The target is a bacterial DUF1971 domain-containing protein: MKVLPEDVRPYKRTPVFTEEMVPPGLLRQHTTKEGAWAKIVVLEGRLLYRILAPEVNEILLTPDQCGVVEPQVPHEVSPDGAVRFFVEFHRVPGE

The starting binder is a nanobody (VHH), numbered sequentially along its chain: QVQLVESGGGVVQPGRSLRLSCAASGFTARYYIMGWYRQAPGKQRELVASIRTRNGATNYADSVKGRFTISRDNSKNTMYLQMNSLKPEDTAVYYCARYDFTDLPGEDFDIYWGQGTQVTVSS

All structures and binding changes described here come from computation, not from experiment.

Round 1 makes Y31L in the binder's CDR1, and predicted affinity stays about the same. Y31 hydrogen-bonds to the backbone of target M21 and V22 and rests against P23 and P24, whereas leucine only grazes the prolines. Those hydrogen bonds therefore seem to add little. The starting design remains the running best.

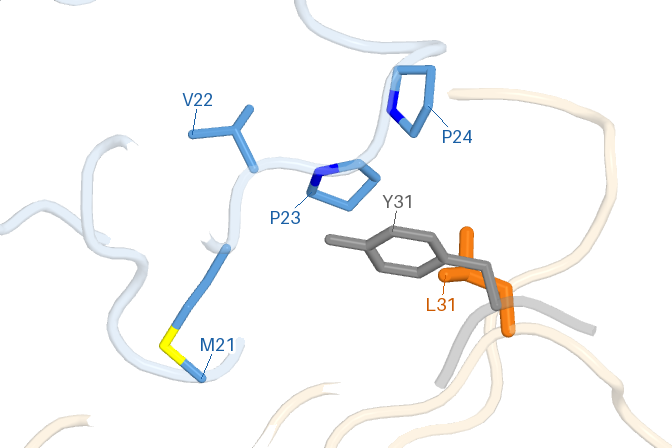
Y31L beside target M21, V22, P23 and P24, with the old side chain in gray, the new one in orange and target residues in blue. Only one of the repeated predictions is pictured each time, with dashes for its possible hydrogen bonds; a bond that most other predictions lack is treated as absent in the text.

Round 2 makes G106E in CDR3, which is expected to enhance affinity. Glycine only skims target G25, L26 and H30. Glutamate lies against L26, H30, T32 and F89 and hydrogen-bonds to H30 and H75, while binder P105 gains contact with target K33. A side chain here probably fills empty space and offers the histidines a polar partner. G106E is carried forward.

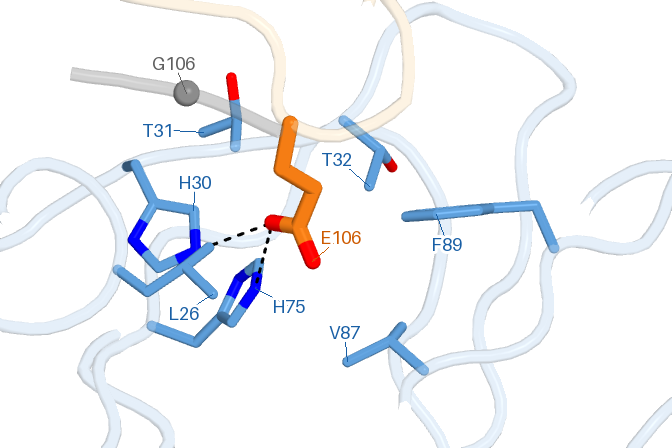
G106E among target L26, H30, T32, H75 and F89.

In round 3, Y31L+S50M is predicted to bind more weakly. Leucine keeps contact with target P24 but loses P23 and the hydrogen bond to V22. In CDR2, methionine reaches target P15 and M21, where serine only brushed M21, and binder A57 loses its own contact with M21. Since Y31L alone was neutral in the starting design, crowding by methionine is the likelier cause, though it is not tested separately. Neither mutation is kept.

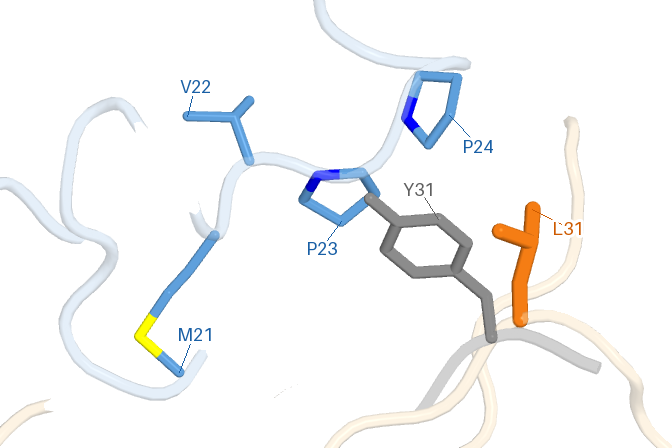
Y31L near target M21, V22, P23 and P24.

Round 4 tries E106D in CDR3, with no appreciable change in expected affinity. The shorter aspartate retains the hydrogen bonds to target H30 and H75 and the contacts with T32 and F89, giving up L26. This suggests that the carboxylate matters more than side-chain length in this pose. The running best keeps E106.

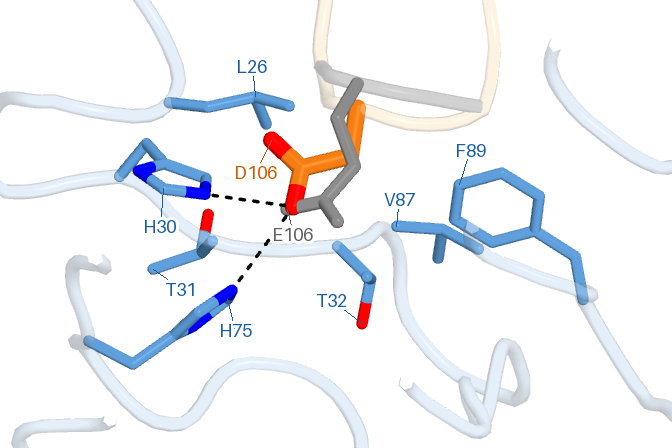
E106D among target L26, H30, T32, H75 and F89.

Round 5 introduces R52Y+E107F, and the variant is predicted to bind far more tightly. In CDR2, tyrosine sits against target M21 as arginine did. In CDR3, E107 contacted target K12, T32, K33 and F89; phenylalanine instead settles against T14, L26 and F89, with a main-chain hydrogen bond to T31. Covering that largely nonpolar patch with a ring plausibly helps, although the two mutations cannot be separated here.

The surrounding interface shifts too. Binder R54 meets target P24, binder Y99 meets target T14, and binder P105 bonds to the backbone of target T31. Binder Y31 leaves target P23 and P24, and binder A57 leaves target M21. Both mutations join the running best.

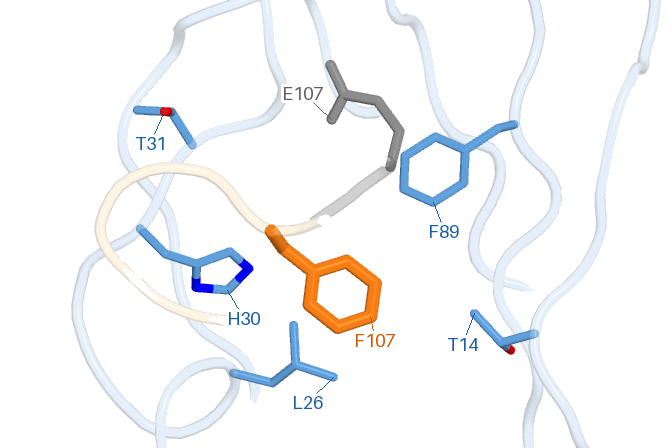
E107F with target T14, L26, H30, T31 and F89, the old binder overlaid on the new pose.

Round 6 tests Y99M in CDR3, which is expected to reduce affinity. Tyrosine covers target T14 and P15, while methionine trades T14 for F17. Binder I33 loses target P15, and binder F101 loses both P15 and F17, so the tyrosine ring may also organize the neighboring hydrophobic side chains. Y99 stays.

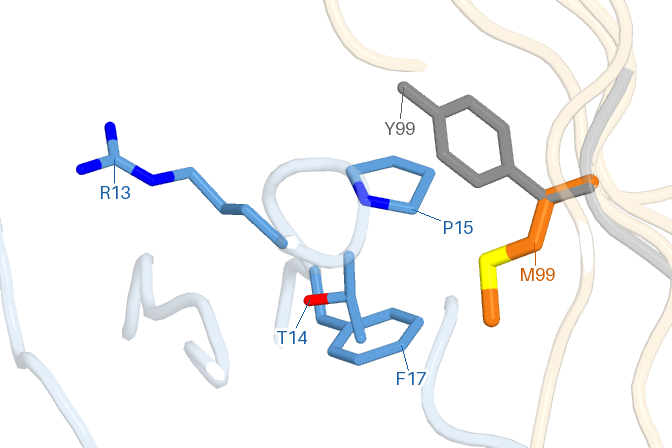
Y99M beside target R13, T14, P15 and F17.

In round 7, the CDR3 variant F107S is expected to be a much weaker binder. Serine preserves the main-chain bond to target T31, adds another hydrogen bond to that backbone and touches H30, but it loses T14, L26 and F89. The extra polar contact apparently cannot replace the buried ring, which supports a substantial role for F107 in round 5. The mutation is dropped.

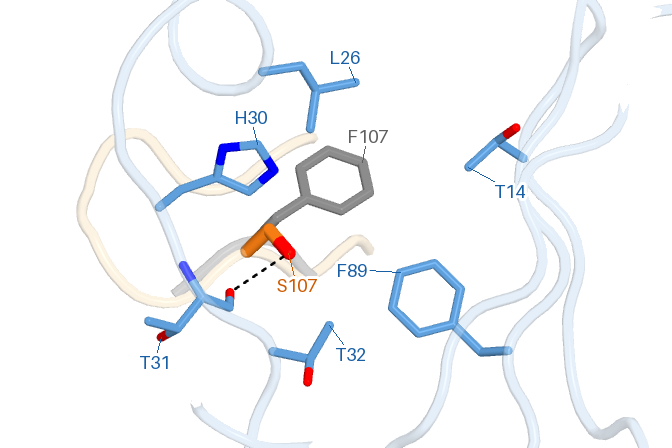
F107S among target T14, L26, H30, T31 and F89.

Round 8 makes L104G in CDR3, and the design is predicted to bind more tightly. Leucine leans on target G25, whereas glycine has no lasting contact with the target, so the contacts do not explain the gain. One possibility is that glycine's backbone freedom lets the loop sit with less strain. L104G is carried forward.

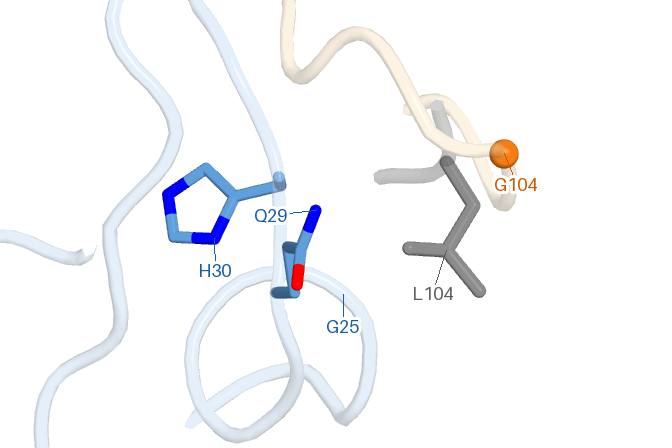
L104G near target G25, Q29 and H30.

Round 9, Y99F in CDR3, leaves predicted binding essentially unchanged. Phenylalanine covers target T14 and P15 just as tyrosine does. Read alongside Y99M, this suggests that the ring does the work and the hydroxyl is dispensable. The running best retains tyrosine.

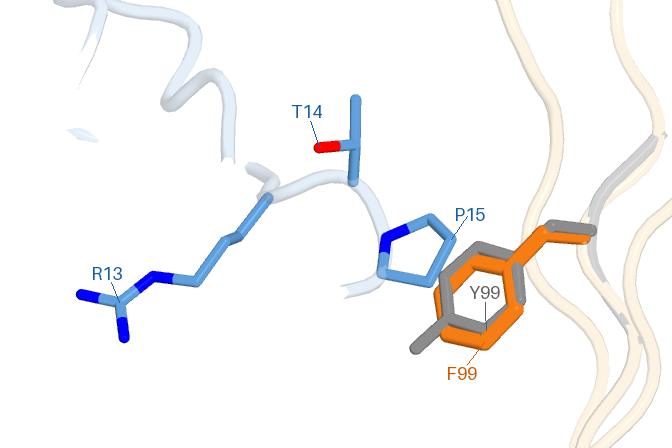
Y99F beside target R13, T14 and P15.

Round 10 combines Y52I+F109K and is expected to reduce affinity sharply. Isoleucine in CDR2 still touches target M21. In CDR3, F109 lay across target K12, R13, T14 and F89 and made a backbone hydrogen bond to K12, but lysine hardly reaches even K12. Binder F101 also loses target P15 and F17, and binder P105 loses its bond to target T31.

A new salt bridge from binder D110 to target K12 does not compensate. Replacing a ring with a positive charge beside target K12 and R13 is the probable problem, though Y52I may contribute. Both mutations are discarded.

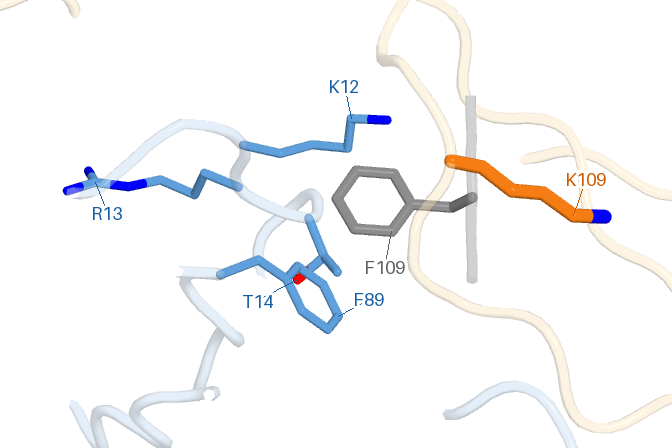
F109K against target K12, R13, T14 and F89.

In round 11, Y52M in CDR2 is predicted to bind about as tightly as the running best. Methionine maintains the contact with target M21, and binder Y31 replaces binder R54 against target P24. Position 52 thus appears not to need a ring, which points further toward F109K as the main cost in round 10. Y52 is retained.

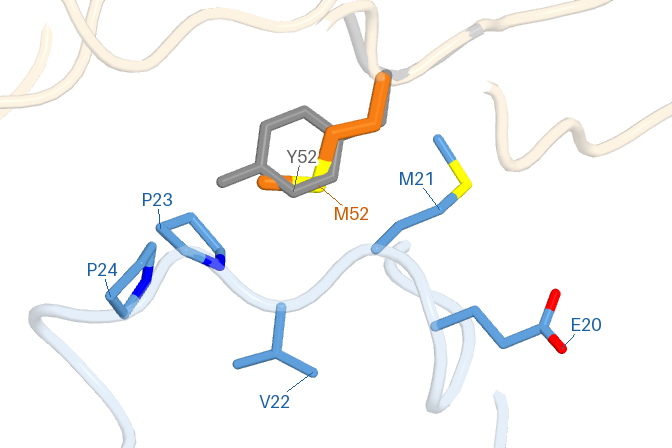
Y52M beside target E20, M21, V22, P23 and P24.

Round 12 brings N55Y+Y99I, giving what is expected to be a far weaker binder. In CDR2, N55 hydrogen-bonded to the backbone of target E20, a residue that tyrosine merely brushes. In CDR3, isoleucine holds target P15 but loses T14. Binder I33 and N59 lose target P15 and T18, respectively, and binder Y31 again takes over target P24 from R54. Losses in both loops may add up, but their shares are unknown. Neither mutation is kept.

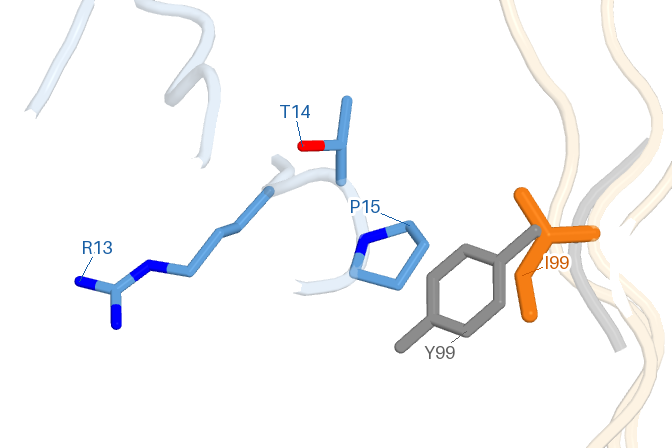
Y99I beside target R13, T14 and P15.

Round 13 tests R54L+N59Q in CDR2, and expected affinity holds roughly level. Leucine gives up arginine's contact with target P24. Glutamine keeps asparagine's contact with target T18, extends to V16 and M21, and hydrogen-bonds to the V16 backbone. A gain and a loss may cancel, or both may be minor. The running best is unchanged.

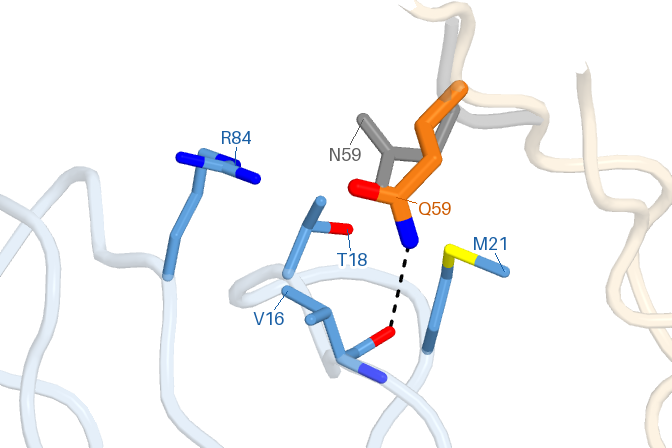
N59Q near target V16, T18, M21 and R84.

With F107L in CDR3, the round 14 variant is predicted to bind more weakly. In the running best, F107 rests against target L26, H30 and F89. Leucine keeps L26, H30 and the main-chain bond to T31 and adds G25, but it no longer reaches F89. The penalty is milder than serine's, consistent with a smaller hydrophobic side chain doing part of the ring's job. F107 stays.

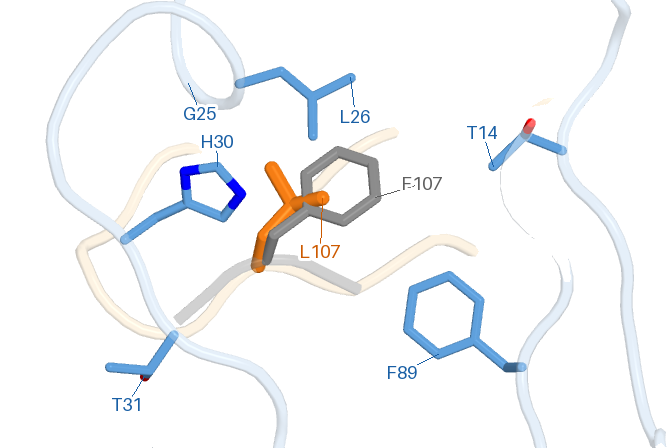
F107L among target G25, L26, H30, T31 and F89.

Round 15 pairs two CDR3 mutations, Y99H+F109L, which together are expected to reduce affinity. Histidine touches target P15 but loses T14. Leucine retains target K12, T14 and F89 and the backbone hydrogen bond, losing R13. Each replacement covers less of the target than the larger ring did, and either could account for the decline. The pair is not carried forward.

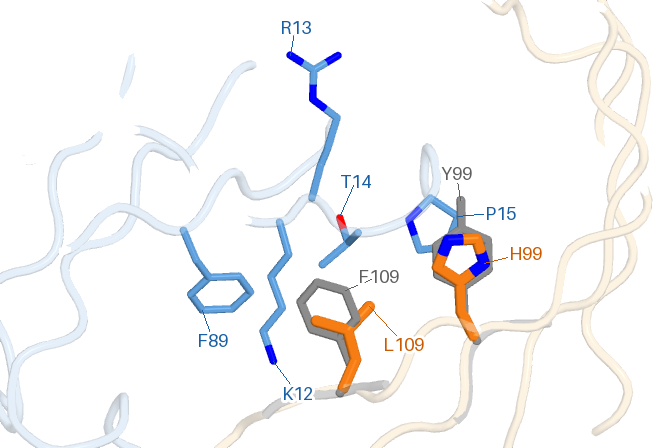
Y99H+F109L along target K12, R13, T14, P15 and F89.

In round 16, Y99D in CDR3 is expected to make a weaker binder. Aspartate keeps contact with target P15 but loses T14, as methionine, isoleucine and histidine did. A short, charged side chain is probably a poor cover for the surface of threonine and proline. The running best keeps Y99.

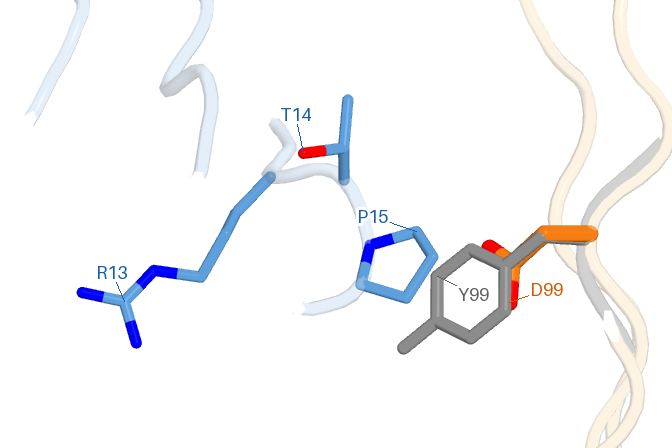
Y99D beside target R13, T14 and P15.

The best design overall carries R52Y+L104G+G106E+E107F and is predicted to bind far more tightly than the start: QVQLVESGGGVVQPGRSLRLSCAASGFTARYYIMGWYRQAPGKQRELVASIYTRNGATNYADSVKGRFTISRDNSKNTMYLQMNSLKPEDTAVYYCARYDFTDGPEFDFDIYWGQGTQVTVSS

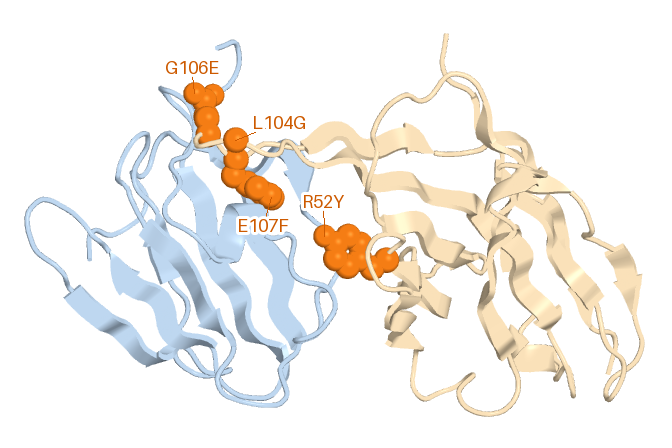
The whole final complex, with the target in pale blue, the binder in pale orange and side chains that differ from the start as orange spheres.

For this target, the predictions favor an interface carried by aromatic residues in CDR3. Binder position 107 does best with phenylalanine against target L26, H30 and F89. Position 99 takes tyrosine or phenylalanine over target T14 and P15. Phenylalanine also looks preferable at 109, across target K12 to T14 and F89, although that evidence comes only from paired mutations. Binder I33 and F101, never varied, add modelled hydrophobic contact around target P15 and F17.

Around this core, the predictions favor glycine over leucine at binder position 104 and an acidic residue over glycine at 106, though E106 ends up against target K33 instead of the histidines it first met. Position 52 accepts tyrosine or methionine against target M21, and N55 is worth preserving provisionally for its hydrogen bond to target E20. The changes to avoid are smaller or more polar replacements for the rings at 99 and 107 and, less certainly, a positive charge at 109 or extra bulk at 50.